Client: The target is the excisionase-family DNA binding domain from Ruegeria.

Target sequence: MDFAGNHNTRPRATDVSGAVTYTGMSRSTLYEEMKAGRLKYVKIGNSTRLEYDELDRWFNQVAEPAA

Starting minibinder: MSVSDRAVAVVELFKRQGASPLSEEFYLSLVEAVKAAGNVSLEEAVEILERKKEKYENSPFRMMFADMINDFIEELLRQ

This is the structural model for those sequences.
């Protein structure tokens, strides 16, 4: 019963390469935002994981800079 | 076809060319800006989009969003 079986939902998180694909932002931009604390992430060992919900929140914030 | 319909066609083209999911959402927000203006000329639509670039004046992402808007305008004019 593997997570990859019949489930049609995507994982809740991605690595940095997947975040580049999803957001269209460069790797360097994503690392700068994580370093600054503006983009939340988790480390699992040496692997960086970014939740899709966080990528959505962050992108909407930067794409709509003034209220 | 209306200018709004041309704007939608631009997003569909960019999607087919591999625009990221969040870039697609951004391009759709440009379509909404054009639609909100009503029945405008192509020149008026470009003016609206040029003004949107000003919202990023103090953003560290100014150049990226300006480039996206420029690409959208360029294709809108090409239609």
């Amino acid at each position: 019963m593997d997570f990859a079986g019949n489930h049609n939902t995507r994982p809740r998180a991605t690595d940095v390469s997947g975040a580049v694909t999803y957001t269209g932002m460069s790797r360097s931009t994503l690392y700068e935002e994580m370093k600054a604390g503006r983009l939340k992430y988790v480390k699992i060992g040496n692997s960086t994981r970014l939740e899709y919900d966080e990528l959505d929140r962050w992108f909407n914030q930067v794409a709509e800079p003034a209220a | 076809m209306s200018v709004s319909d041309r704007a939608v066609a631009v997003v569909e083209l960019f999607k087919r060319q591999g625009a990221s999911p969040l870039s697609e959402e951004f391009y759709l927000s440009l379509v909404e800006a054009v639609k909100a203006a009503g029945n405008v000329s192509l020149e008026e639509a470009v003016e609206i989009l040029e003004r949107k670039k000003e919202k990023y004046e103090n953003s560290p992402f100014r150049m990226m969003f300006a480039d996206m808007i420029n690409d959208f305008i360029e294709e809108l004019l090409r239609q």

Consultant: Every structure and every change in binding here comes from prediction, not measurement.

Client: In the first round, does the K55→F variant of the binder enhance binding?

Consultant: No, it greatly reduces predicted binding. K55, in the binder's third helix, only grazes target P65. The phenylalanine finds no lasting partner and the binder sits differently, though so faint an original contact hardly explains the loss. The starting design stays.

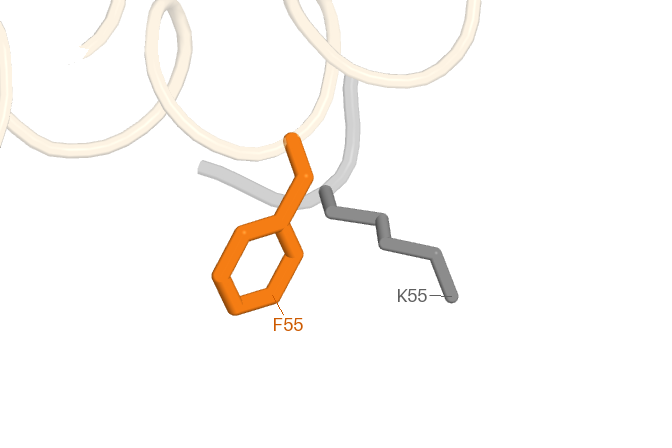
K55→F with the old binder laid onto the new pose, the old side chain gray and the new one orange; target residues, blue in close-ups, are too distant to be drawn. These views use one predicted model apiece and draw its polar contacts as dashes; some don't hold up in repeat predictions, and the text doesn't count them.

Client: Does the E25→R variant bind more tightly than the best design so far?

Consultant: Yes, it is predicted to bind more tightly. E25, in the binder's second helix, has no consistent contact, whereas arginine forms a salt bridge with target D56. Replacing a negative charge with a positive one near that aspartate probably explains the gain. R25 is carried forward.

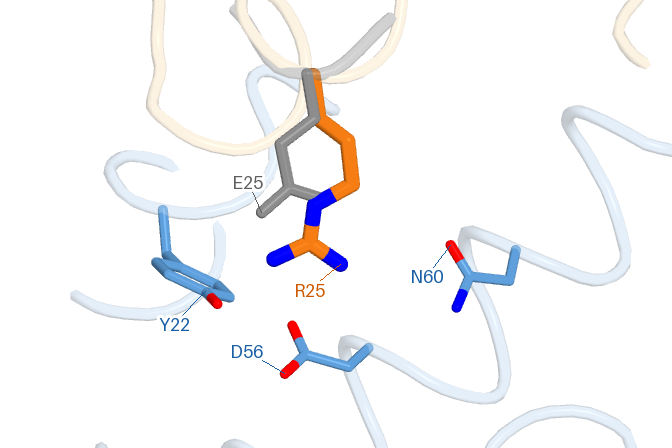
E25→R with target Y22, D56 and N60.

Client: Say we put in S29→F and F61→S. Gain, loss, or no real change?

Consultant: A large predicted loss. Binder S29, in the second helix, just brushes target E64, while loop residue F61 lies against target M25, T29, E33, W58 and V62. The variant cannot be placed reliably. Stripping the ring from that broad patch is a likely cause, but the edits are not separated.

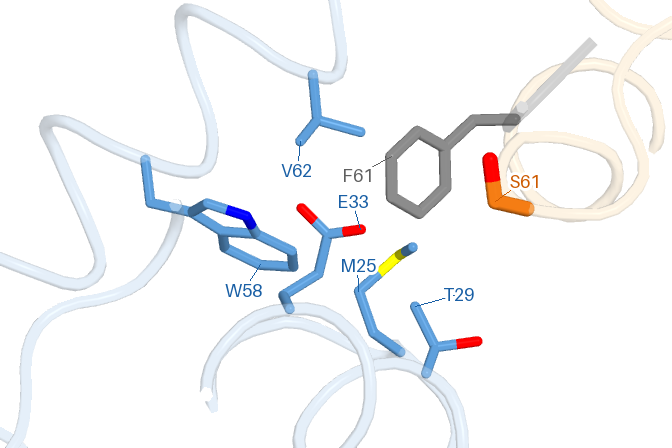
F61→S with target M25, T29, E33, W58 and V62.

Client: What's the verdict on S20→G with R25→K?

Consultant: Unfavourable, with much weaker modelled binding. The binder's loop residue S20 hydrogen-bonds to the backbone of target T23 and G24; glycine merely skims target T21 and Y22. Lysine keeps the positive charge but trades the salt bridge to target D56 for a hydrogen bond to target N60. Either change could be costly.

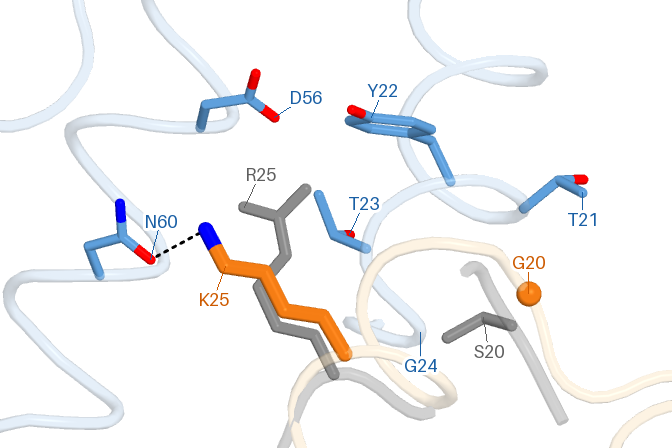
S20→G and R25→K with target T21, Y22, T23, G24, D56 and N60.

Client: Does F61→L enhance binding?

Consultant: No, it reduces predicted binding. Of the target patch that phenylalanine covers, leucine reaches only V62. Binder F65 picks up a contact with target F59, but that does not make up the difference. Being hydrophobic seems insufficient at position 61 without the ring's reach and shape.

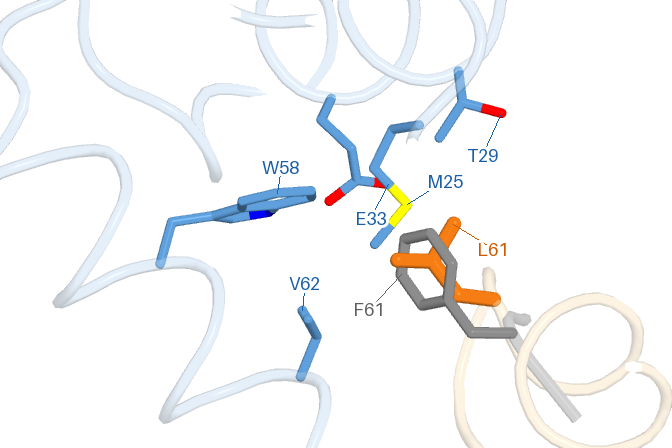
F61→L with target M25, T29, E33, W58 and V62.

Client: Does the M64→L variant bind more tightly than the best design so far?

Consultant: No, computed binding is essentially unchanged. From the binder's fourth helix, either side chain rests against target M25, which suggests that a similarly sized hydrophobic group can do the same job. The binder keeps M64.

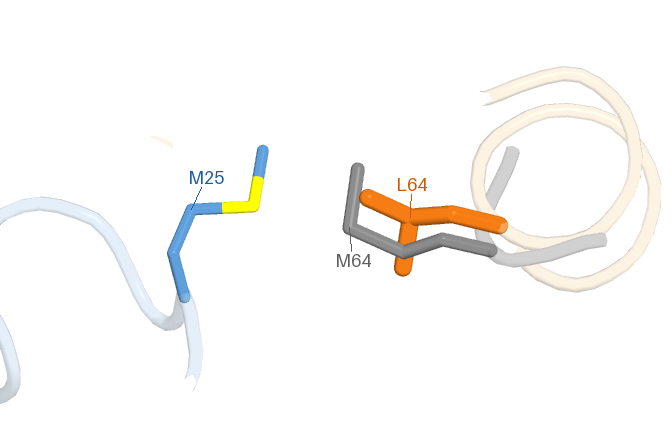
M64→L with target M25.

Client: Suppose a round combines Y56→F and F61→W. Gain, loss, or no real change?

Consultant: A large loss in expected binding. In the binder's third helix, F56 still touches target A63 and P65, but lacks the hydroxyl that lets tyrosine hydrogen-bond to the A63 backbone. Tryptophan keeps target T29, E33 and V62 while losing M25 and W58, so the bigger ring covers less of the patch. Both edits may contribute, and a new contact between binder F65 and target F59 does not rescue them.

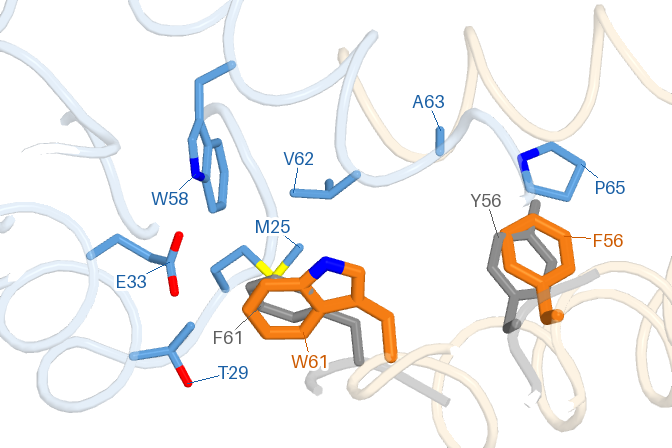
Y56→F and F61→W with target M25, T29, E33, W58, V62, A63 and P65.

Client: What's the verdict on L22→A with K55→R?

Consultant: Unfavourable, with far weaker predicted binding. L22, in the binder's second helix, nestles against target Y22, T23 and F59 and shares a backbone hydrogen bond with that tyrosine. In the best design so far, binder K55 lies along target E64 and P65, forming a salt bridge with E64. The variant has no dependable placement. Alanine may leave the aromatic patch underfilled, though the arginine could also matter.

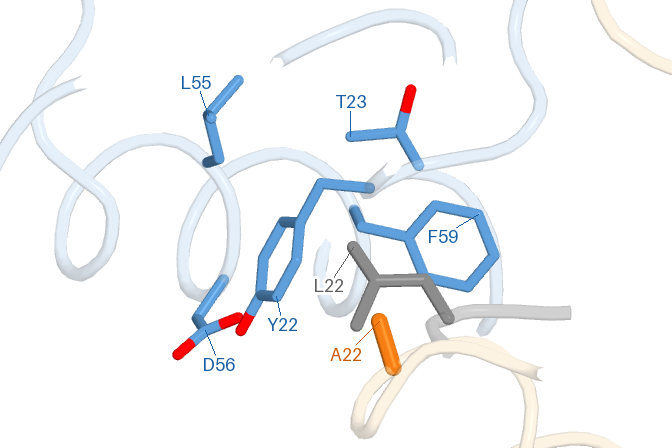
L22→A with target Y22, T23, L55, D56 and F59.

Client: Does L22→E alone enhance binding?

Consultant: No, it sharply reduces modelled binding, and no convincing arrangement emerges. Glutamate would put a charge where leucine meets the rings of target Y22 and F59, near the acidic D56. Burying that charge is probably expensive.

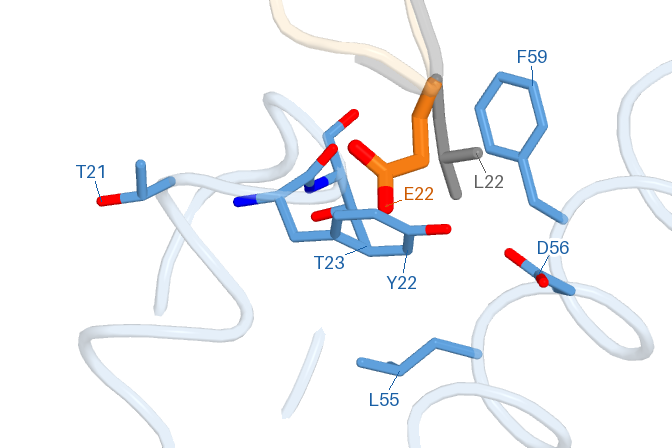
L22→E laid onto the earlier design's pose, with target T21, Y22, T23, L55, D56 and F59.

Client: With L22→I and F65→V, does the binder hold on more tightly?

Consultant: No; predicted binding is much weaker, and the binder's position becomes uncertain. F65, in its fourth helix, normally contacts target V62 and A63. Both replacements stay hydrophobic, but they branch close to the backbone, which helices tend to dislike, and valine has less reach. The loss cannot be assigned to either alone.

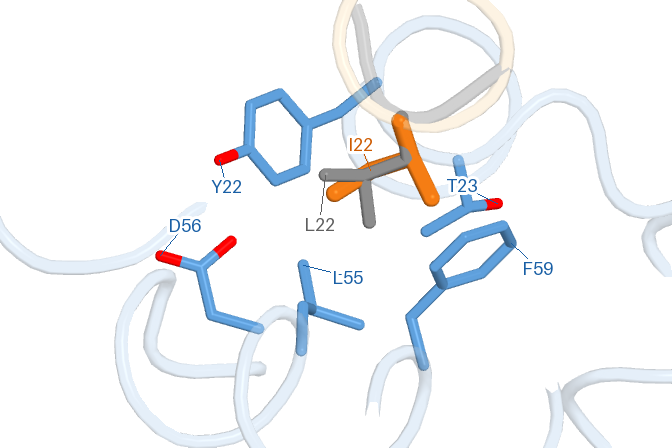
L22→I laid onto the earlier design's pose, with target Y22, T23, L55, D56 and F59.

Client: Say we introduce P21→N and L22→F. Gain or loss, or neither?

Consultant: A large computed loss, with no trustworthy bound structure. P21, in the binder's second helix, leans on target Y22, so both edits disturb the contacts around that tyrosine. Asparagine gives up proline's rigid, nonpolar ring, and phenylalanine may crowd the space leucine fills.

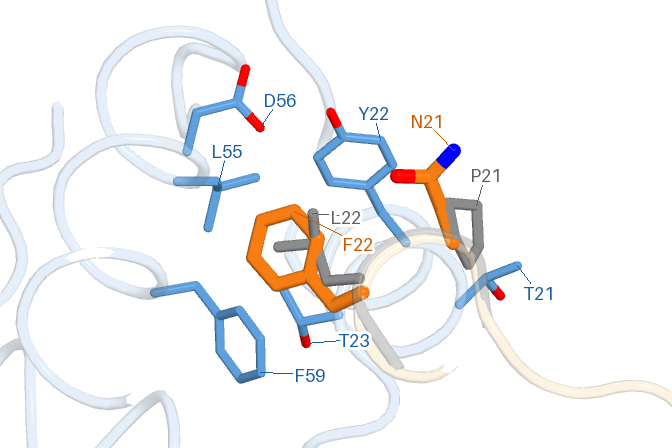
P21→N and L22→F with target T21, Y22, T23, L55, D56 and F59.

Client: What's the verdict on S20→P with K55→G?

Consultant: Favourable: predicted binding improves. Proline gives up serine's hydrogen bonds and settles against target G24. Glycine loses lysine's packing and its salt bridge to target E64, but makes a backbone-to-backbone hydrogen bond with target A66. Proline may stiffen the binder's loop, and glycine may let the chains approach more closely. Neither can be credited alone, and both are carried forward.

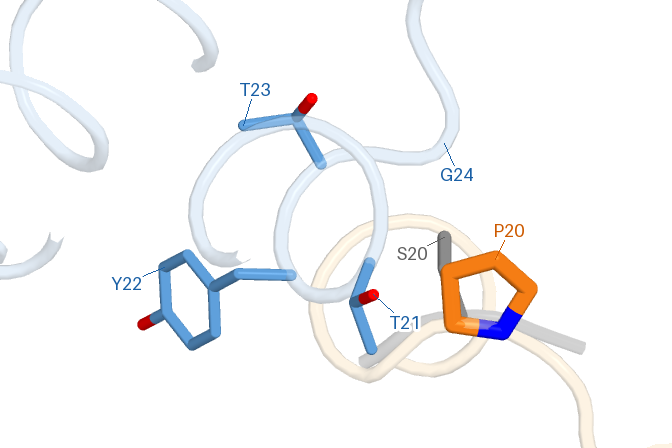
S20→P with target T21, Y22, T23 and G24.

Client: Does F61→R enhance binding of that new design?

Consultant: No, expected binding falls steeply. Here binder F61 covers target M25, T29, E33 and V62. Arginine might seem a partner for E33, but the variant finds no reliable position. A flexible, charged side chain probably suits this largely nonpolar contact poorly.

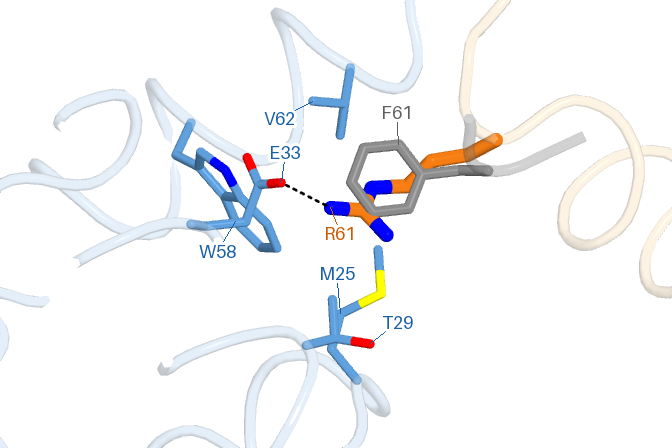
F61→R with target M25, T29, E33, W58 and V62.

Client: Does a variant with G55→K and F65→V bind more tightly than the best design so far?

Consultant: No; modelled binding is far weaker, and the docking is uncertain. Lysine returns where glycine bonds to target A66, while valine shortens the side chain facing target V62 and A63. F65→V appears in another losing pair, which casts suspicion on it without isolating it.

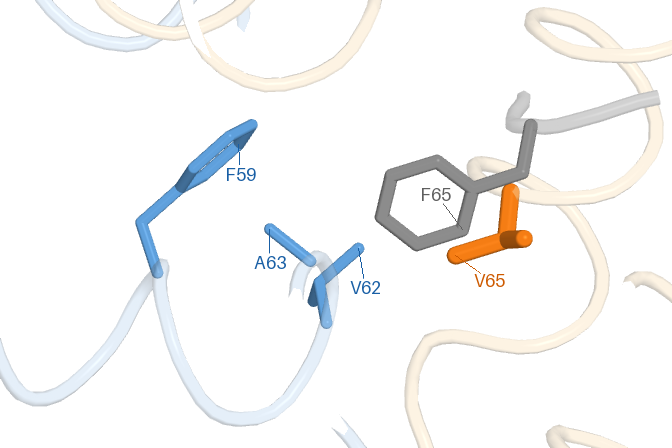
F65→V with target F59, V62 and A63.

Client: Suppose the next round makes F26→Y and K52→R. Gain, loss, or no real change?

Consultant: A predicted gain. In the binder's second helix, Y26 keeps phenylalanine's contact with target F59 and adds A63. In its third helix, R52 presses against target P65, which lysine scarcely reaches. Binder F65 also gains target F59. Fuller packing plausibly explains the result, though each edit's share is unknown. Both are kept.

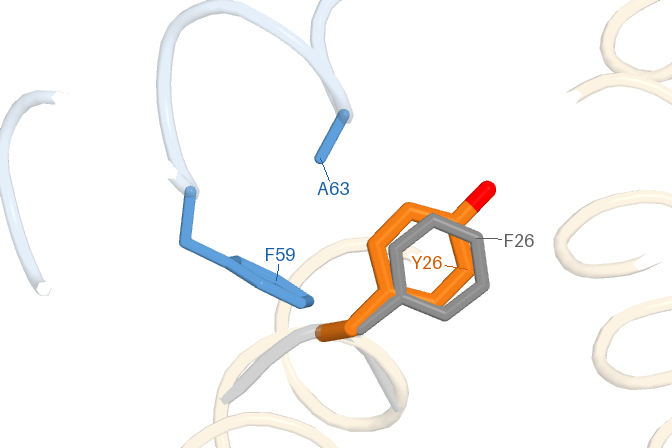
F26→Y with target F59 and A63.

Client: What's the verdict on R25→H?

Consultant: Unfavourable, with much weaker computed binding and no well-defined placement. Histidine is shorter than arginine and mostly uncharged at neutral pH, so it is unlikely to sustain the salt bridge with target D56.

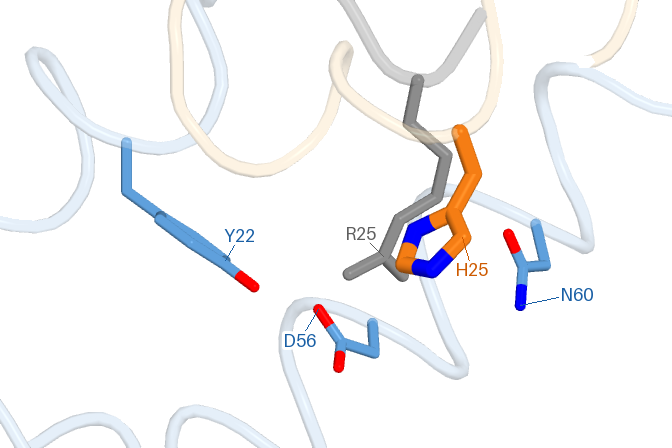
R25→H laid onto the earlier design's pose, with target Y22, D56 and N60.

Client: Does F65→A enhance binding?

Consultant: No, it greatly reduces predicted binding. Binder F65 now spans target F59, V62 and A63, and with alanine the complex cannot be modelled with confidence. This edit stands alone, so it shows that the position matters, probably because a methyl group leaves a gap where the ring sits.

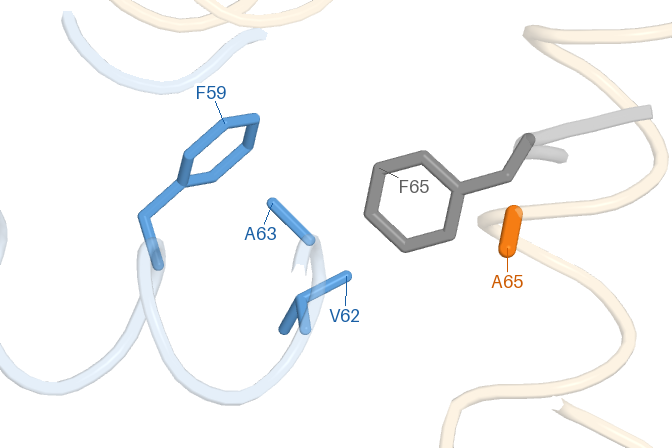
F65→A with target F59, V62 and A63.

Client: Which design comes out best overall?

Consultant: The one carrying S20→P, E25→R, F26→Y, K52→R and K55→G. Its predicted binding is far better than the starting design's, and its interface is modelled with confidence.

Its sequence is: MSVSDRAVAVVELFKRQGAPPLSERYYLSLVEAVKAAGNVSLEEAVEILERRKEGYENSPFRMMFADMINDFIEELLRQ

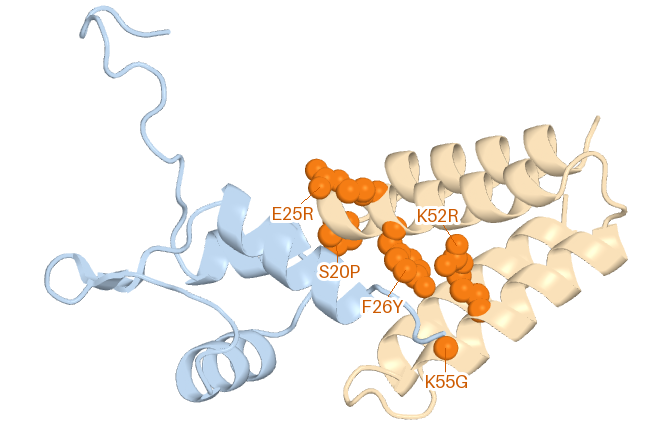
The whole final complex, with the target pale blue, the binder pale orange and side chains that differ from the start as orange spheres.

Client: So what does this target want from a binder?

Consultant: The predictions favour closely fitted hydrophobic side chains at three binder positions: leucine at 22 against target Y22, T23 and F59; phenylalanine at 61 across target M25, T29, E33, W58 and V62; and phenylalanine at 65 against target F59, V62 and A63. They also favour arginine at binder position 25, paired with target D56.

Around these, binder P20 and P21 meet target G24 and Y22, and binder Y26 covers target F59 and A63. Binder R52, G55 and Y56 hold the target's stretch from A63 to A66 through packing and backbone hydrogen bonds. Support for these surrounding choices comes from paired edits, so it is less certain. Binder position 64 accepts methionine or leucine.

The predictions argue against charge at binder positions 22 and 61, smaller side chains at 61 and 65, histidine at 25 and phenylalanine at 55. Extra bulk at 22 or 61 also fares badly, though it is seen only alongside other edits.